Nanobody variants against a Methylobacterium STAS/SEC14 domain protein

A helical glutamate, ringed by nanobody side chains, marks this site on the STAS/SEC14 domain-containing protein from Methylobacterium. All structures here are computed, and every statement about binding is a prediction from a modelled interface, not a measurement.

Target: MTLSLQPVRIRTESSDEEGRLVLAEGILVAILVRLSSDHGAEAGCWFLEVGFGRLGSPRPAPFLDLAEALTWIAAQDVPSTG

Starting nanobody: DVQLVESGGGLVQAGGSLRLSCAASGFTFGDHTMYWGRQAPGKGREWVSGISRNSNRAYYASSVKGRFTISRDNAKNTLYLQMNNLKPEDTALYYCATPDIDDDTEEIVKDYWGQGTQVTVSS

Predicted complex (target, then binder):
């Protein structure tokens, strides 16, 4: 499965505005938001703002970086073998 | 540049154990999330296990959870996979990998991976 990232600005309920759309072969599967300085020790980590389908629950703790987030998303991928 | 070299594969009887190693060079290993994948004959690539750059979190496919343990030694630029209670269905070419991500572009994420090490589990 090939994942891609698309930078976006996201209007959240907080100051967390930097985001990434995560696409699997062109299909949106997740939205990540970078946590602002308002989050103390988690500032700069990536939070799963929205996970579609299987990614919607349970919500993981914020990821240290985008690579960790993508690794987790790949691990949750696909209930079928295709 | 980026090189990932896997070792430790081989032939083992079911129920046995193997420890795979992945030697990394050409990048700052401790700044990268790492993972193991595998490809069985006639099947697509399967993600197996991943580990955060600081080892605080490890992730496992359900098929290997409880049997495999991922670890890393950032001082040695080495990734490990301890495989216990091996089953014939674990037979595959195992490879280590790291995603390479450009923060500021719409670019497709690409992975770097090694050539792999063969694990064969006989019944």
């Amino acid at each position: 499965m090939t994942l891609s990232l698309q930078p976006v600005r996201i209007r959240t309920e907080s100051s967390d505005e930097e985001g990434r759309l995560v696409l699997a072969e062109g299909i949106l599967v997740a939205i990540l938001v970078r946590l602002s300085s308002d989050h103390g020790a988690e500032a700069g980590c990536w939070f799963l703002e929205v996970g579609f389908g299987r990614l919607g629950s349970p919500r993981p703790a914020p990821f240290l970086d985008l690579a960790e987030a993508l690794t987790w998303i790949a691990a949750q991928d696909v209930p079928s073998t295709g | 540049d980026v090189q990932l070299v896997e070792s430790g594969g081989g032939l083992v009887q079911a129920g046995g154990s193997l420890r795979l190693s992945c030697a990394a060079s050409g990048f700052t290993f401790g700044d990268h999330t790492m993972y193991w994948g595998r490809q069985a004959p006639g099947k697509g690539r399967e993600w197996v296990s991943g580990i955060s750059r600081n080892s605080n979190r490890a992730y496992y496919a359900s098929s290997v959870k409880g049997r495999f343990t991922i670890s890393r030694d950032n001082a040695k630029n080495t990734l490990y996979l301890q495989m216990n209670n091996l089953k014939p269905e674990d037979t595959a070419l195992y490879y280590c990998a790291t995603p390479d991500i450009d923060d500021d572009t719409e670019e497709i994420v690409k992975d770097y991976w090694g050539q792999g090490t063969q694990v064969t589990v006989s019944s």

Numbering runs sequentially along each chain, not by an antibody scheme. The glutamate, target Glu68, meets binder Thr33 in CDR1 and Ser52, Arg57 and Tyr59 in CDR2. The binder's framework Trp47 rests on the same helix, while CDR3 reaches across to the target's N-terminal strand. Each trial is built on and compared with the reference, the best design so far.

Trial 1. With T33G and Y59F, predicted affinity falls sharply. In the reference, binder Thr33 hydrogen-bonds to target Asp65 and the Glu68 backbone, while binder Tyr59 bonds to Glu68 and lies against target Trp72. Both positions lose their hydroxyl, but the variant cannot be placed reliably, and neither loss can be singled out.

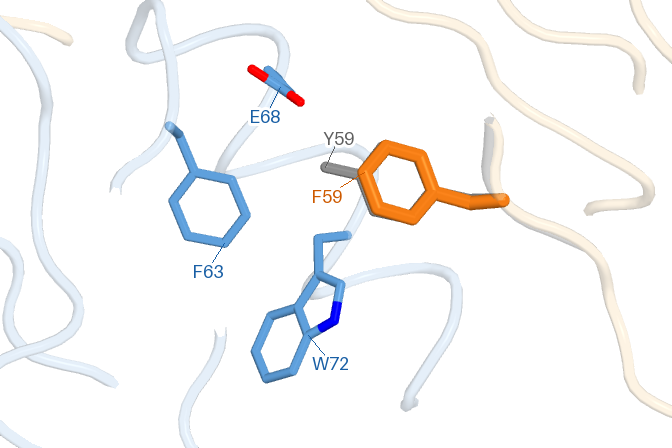
Y59F laid onto the reference pose, with the old side chain gray, the new one orange, and target Phe63, Glu68 and Trp72 blue. Each close-up shows one of several predicted models, with close polar atoms joined by dashes; the text follows the consensus of the predictions, so the two can differ.

Trial 2. D104S in CDR3 leaves predicted affinity about the same. The aspartate only grazes target Pro7 and the serine makes no lasting contact, so this side chain seems to contribute little. The reference stays.

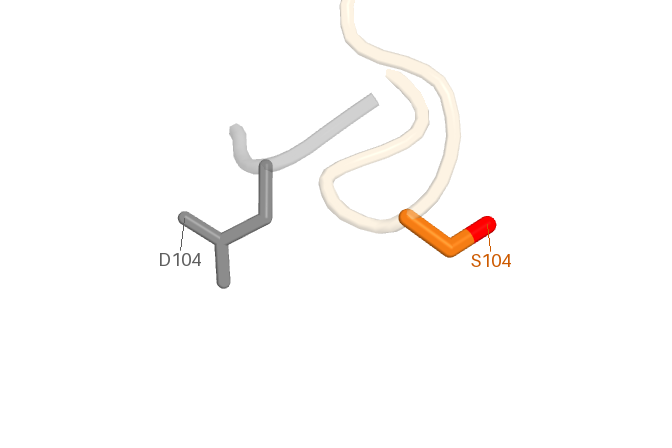
D104S, with the old binder laid onto the new pose.

Trial 3. S52N makes the modelled interaction stronger. Binder Ser52 simply rests against target Glu68, whereas the longer asparagine also hydrogen-bonds to it. That bond plausibly outweighs the one lost between binder Arg57 and the backbone of target Ala61. This variant becomes the reference.

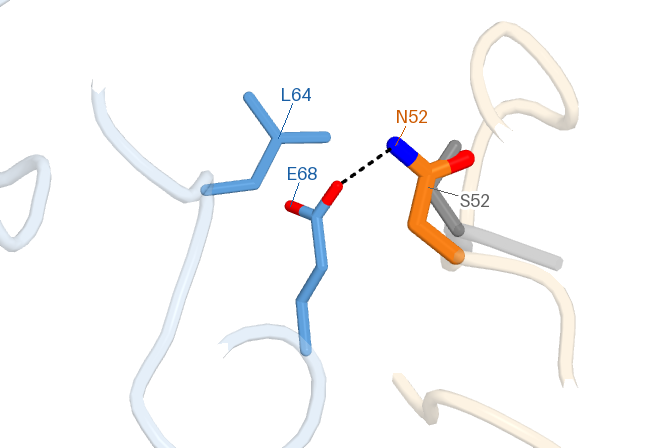
S52N beside target Leu64 and Glu68.

Trial 4. The I101Y variant is predicted to bind far more weakly. In CDR3, Ile101 fits among target Leu5, Leu66, Ala67 and Leu70, a hydrophobic patch between strand and helix. Tyrosine yields no dependable complex, perhaps because its ring and polar tip do not fit that space.

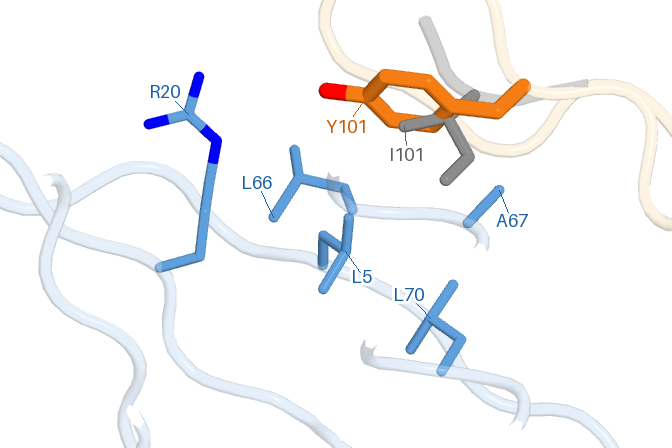
I101Y among target Leu5, Arg20, Leu66, Ala67 and Leu70.

Trial 5. Under I101V and I108D, predicted affinity holds roughly steady. The shorter valine keeps target Leu66 and Ala67 but gives up Leu5 and Leu70. Binder position 108 trades a faint touch on target Leu3 and Ser4 for contact with Thr2. Neither mutation is kept.

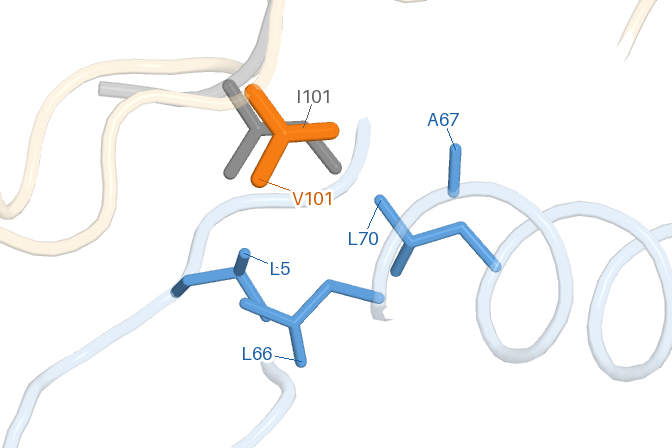
I101V with target Leu5, Leu66, Ala67 and Leu70.

Trial 6. T33Q with Y59K greatly decreases predicted affinity. The original residues both contact target Glu68 and Thr71, and the variant has no trustworthy placement. Lysine might in principle pair with the glutamate, but these long, flexible side chains apparently cannot together replace a compact threonine and a ring.

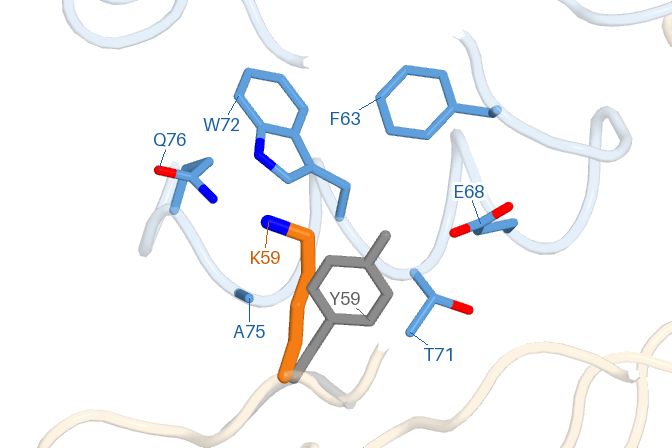
Y59K laid onto the reference pose, near target Glu68, Thr71 and Trp72.

Trial 7. I108D alone produces no appreciable change in predicted affinity. Like the isoleucine, the aspartate only skims the target strand around Leu3 and Ser4, and it is not adopted here. This also suggests that the valine in trial 5 is tolerated in its own right.

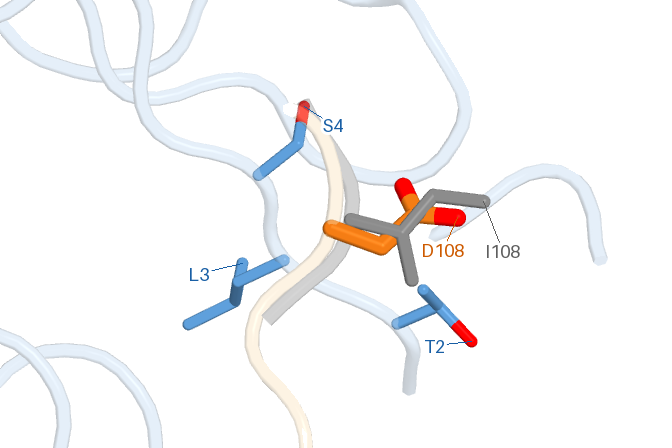
I108D beside target Thr2, Leu3 and Ser4.

Trial 8. With E107G and I108D, predicted affinity rises. Binder Glu107 hardly reaches the strand, but Gly107 forms a main-chain hydrogen bond with the backbone of target Leu5. Binder Asp108 meets target Thr2, and binder Asp103 gains a salt bridge to target Arg34. Since I108D alone is neutral, the glycine is the likely cause, perhaps by letting the loop bend closer. Both mutations enter the reference.

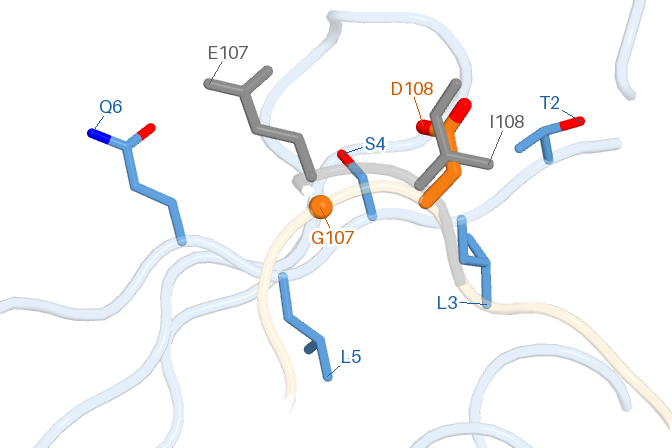
E107G and I108D along target residues Thr2 to Gln6.

Trial 9. R53I and V109A make the modelled interaction weaker. Binder Ile53 still touches target Leu64 but cannot form the arginine's salt bridge to Asp65. Binder Ala109 keeps its backbone bond to target Leu3 but loses the valine's packing against Leu3, Leu5 and Leu70. Either loss could be responsible.

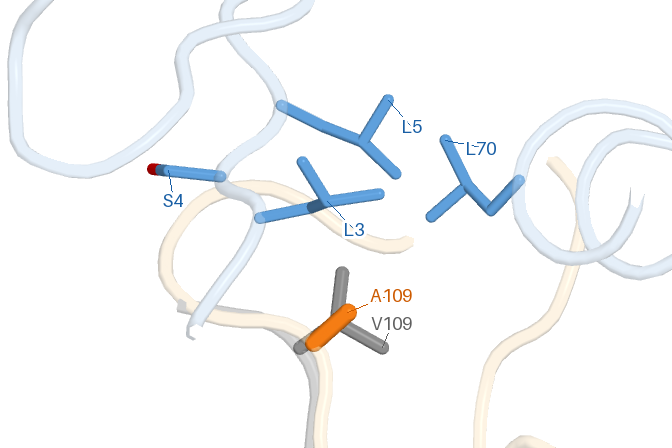
V109A with target Leu3, Ser4, Leu5 and Leu70.

Trial 10. Combining R53Y and Y59L sends predicted affinity steeply down. The pair removes the charge that meets target Asp65 and the hydroxyl that meets target Glu68. No credible complex emerges, so the new contacts are unknown.

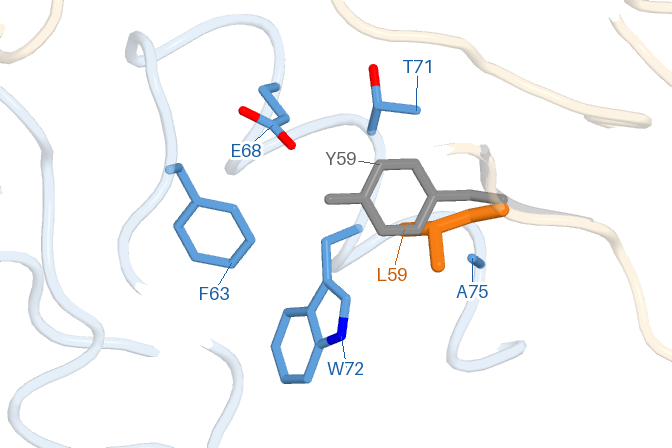
Y59L laid onto the reference pose, near target Glu68, Thr71 and Trp72.

Trial 11. A variant carrying T33N and Y59I is predicted to bind much more weakly. Its position on the target is uncertain. Isoleucine cannot reproduce the tyrosine's hydrogen bond to target Glu68, and asparagine may fit less neatly than threonine against target Ala67 and Thr71, but the effects are not separated.

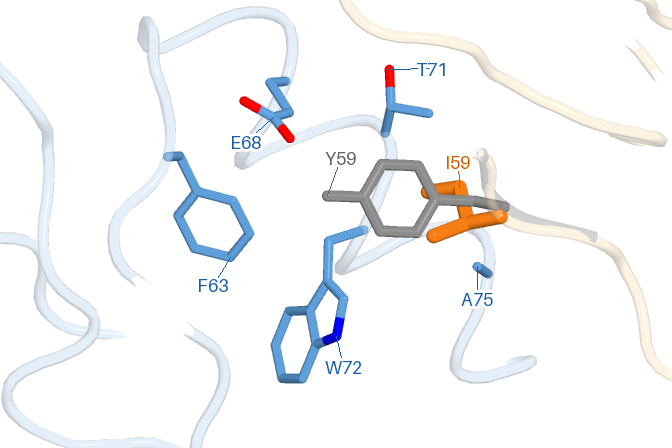
Y59I laid onto the reference pose, with target Glu68, Trp72 and Ala75.

Trial 12. With Y59R and D108E, the modelled interaction gets much weaker. Binder Arg59 retains target Trp72 but loses Glu68 and Thr71, and binder Asn52 also loses its bond to Glu68. Binder Glu108 touches target Thr2 just as the aspartate does. The contacts point toward position 59, though the pair does not isolate it.

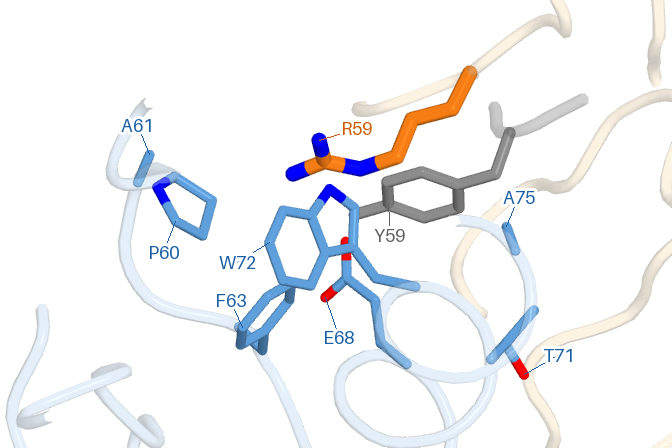
Y59R near target Phe63, Glu68, Thr71 and Trp72.

Trial 13. N54L in CDR2 leaves predicted affinity essentially level. Leucine settles against target Leu64, which the asparagine only brushes, and binder Arg57 regains its bond to the target Ala61 backbone. The added contacts bring no clear benefit, and the reference stands.

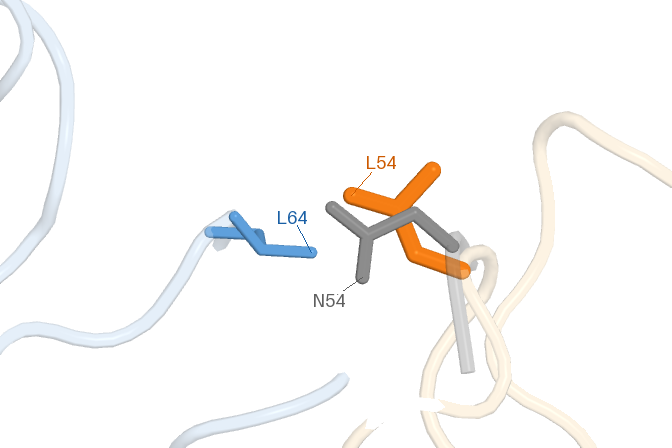
N54L beside target Leu64.

Trial 14. After N52S and R53K, predicted affinity decreases. Lysine preserves both the salt bridge to target Asp65 and the contact with Leu64, while serine gives up the hydrogen bond to target Glu68. That loss agrees with trial 3, although a cost from the lysine cannot be excluded.

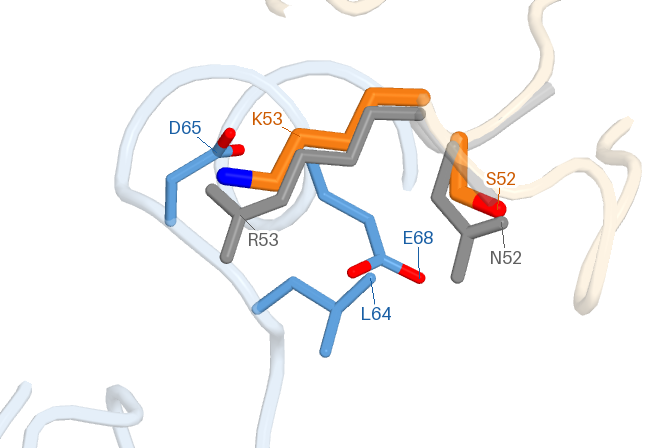
R53K and N52S with target Leu64, Asp65 and Glu68.

Trial 15. Y59T lowers predicted affinity. Threonine loses target Glu68 and Thr71 and only just reaches Trp72 and Ala75. New contacts from binder Tyr35 and Arg57 do not make up the difference. This single mutation shows that the tyrosine itself matters, probably because its ring both covers the helix and carries a hydroxyl out to the glutamate.

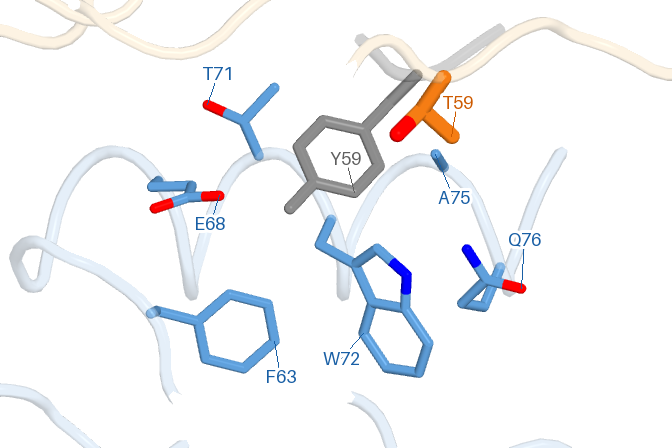
Y59T near target Glu68, Thr71, Trp72 and Ala75.

Trial 16. N52R together with R53K causes a large fall in predicted affinity. The variant finds no well-defined binding mode. Lysine is compatible with the interface in trial 14, so the likelier trouble is the arginine, which may be too long for the asparagine's place beside target Glu68 despite its complementary charge.

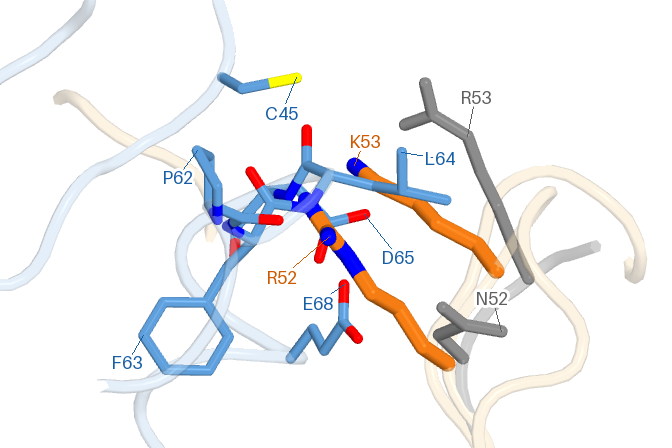
N52R and R53K laid onto the reference pose, near target Leu64, Asp65 and Glu68.

Trial 17. T33Y and D108I weaken the modelled interaction greatly. Binder Tyr33 still lies against target Ala67, Glu68 and Thr71 but lacks the threonine's bond to the Glu68 backbone. Binder Ile108 leaves target Thr2, and the salt bridge from binder Asp103 to target Arg34 disappears. Both loops lose contacts, so either mutation may contribute.

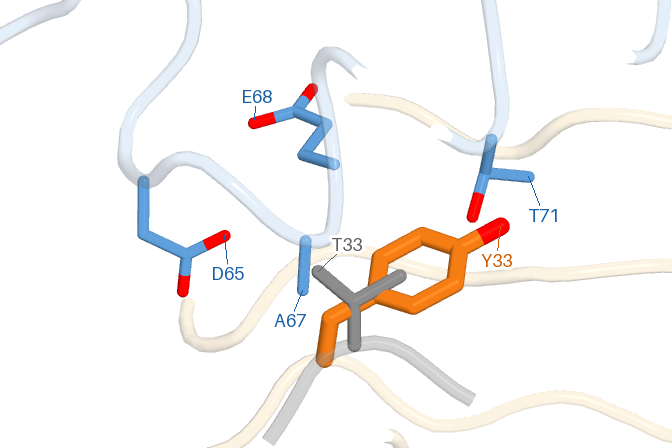
T33Y with target Asp65, Ala67, Glu68 and Thr71.

Trial 18. With S55G and E106D, the nanobody is predicted to bind more tightly. Position 55 in CDR2 has no stable target contact before or after, and position 106 in CDR3 rests on target Pro7 either way. Binder Thr105 newly meets target Leu5, which may reflect a better-seated loop, but the contacts do not show which mutation helps. Both are carried forward.

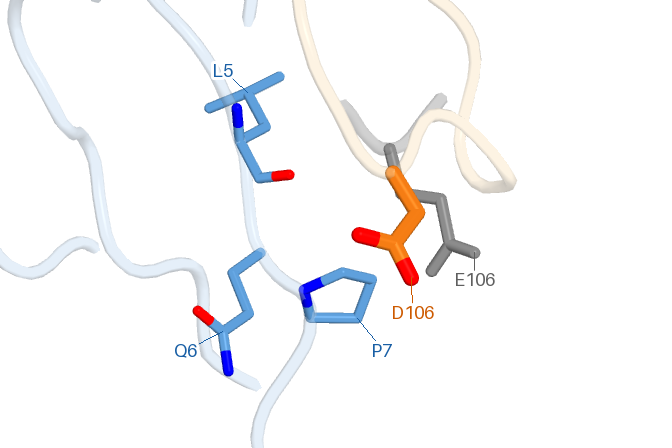
E106D beside target Leu5, Gln6 and Pro7.

Trial 19. N54L, made on the updated reference, leaves predicted affinity about unchanged. As in trial 13, a glancing contact with target Leu64 becomes a fuller one without evident advantage. The binder keeps Asn54.

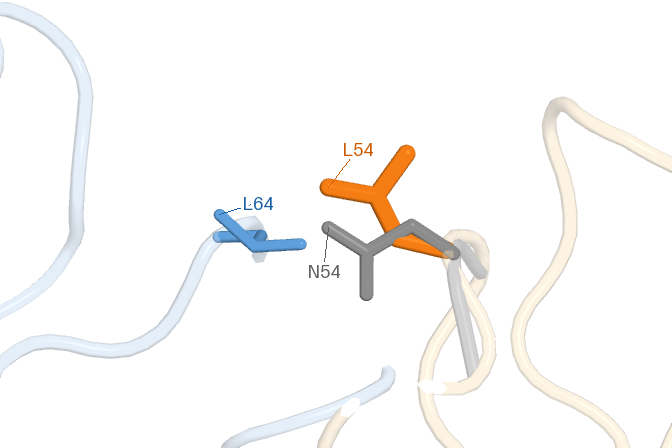
N54L next to target Leu64.

The best design is the trial 18 variant, which differs from the start by S52N, S55G, E106D, E107G and I108D. Its predicted affinity is far higher than the starting nanobody's, and its interface is modelled with moderate confidence.

Final nanobody: DVQLVESGGGLVQAGGSLRLSCAASGFTFGDHTMYWGRQAPGKGREWVSGINRNGNRAYYASSVKGRFTISRDNAKNTLYLQMNNLKPEDTALYYCATPDIDDDTDGDVKDYWGQGTQVTVSS

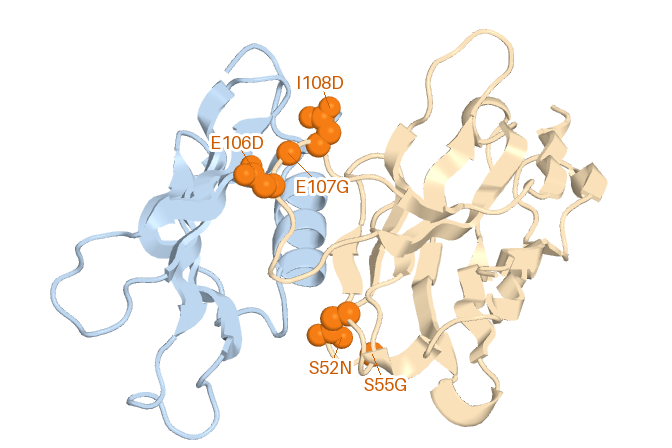
The final complex, with the target pale blue, the binder pale orange and side chains that differ from the start as orange spheres.

The predictions favor a binder that surrounds target Glu68 with well-fitted polar partners: Asn52 and Tyr59 for hydrogen bonds, Arg57 for a salt bridge, and Thr33 for its backbone. Binder Tyr59 and Trp47 also cover the helix around target Thr71 and Ala75, while a positive side chain at binder position 53 pairs with target Asp65. The evidence is most direct for positions 52 and 59, since 33 and 53 change only alongside other mutations and 47 and 57 are never varied.

In CDR3, the predictions favor branched aliphatic side chains at 101 and 109 against the target's leucines. They also favor glycine at 107, which accompanies backbone pairing with target Leu5 and a salt bridge from binder Asp103 to target Arg34. The single mutations at binder positions 54, 104 and 108 make little difference. The changes to avoid, on these predictions, are replacing Tyr59, putting bulky residues at 33, 52 or 101, and removing the charge at 53 while trimming Val109. Near the target's glutamate, fit and hydrogen bonding appear to count for more than extra positive charge.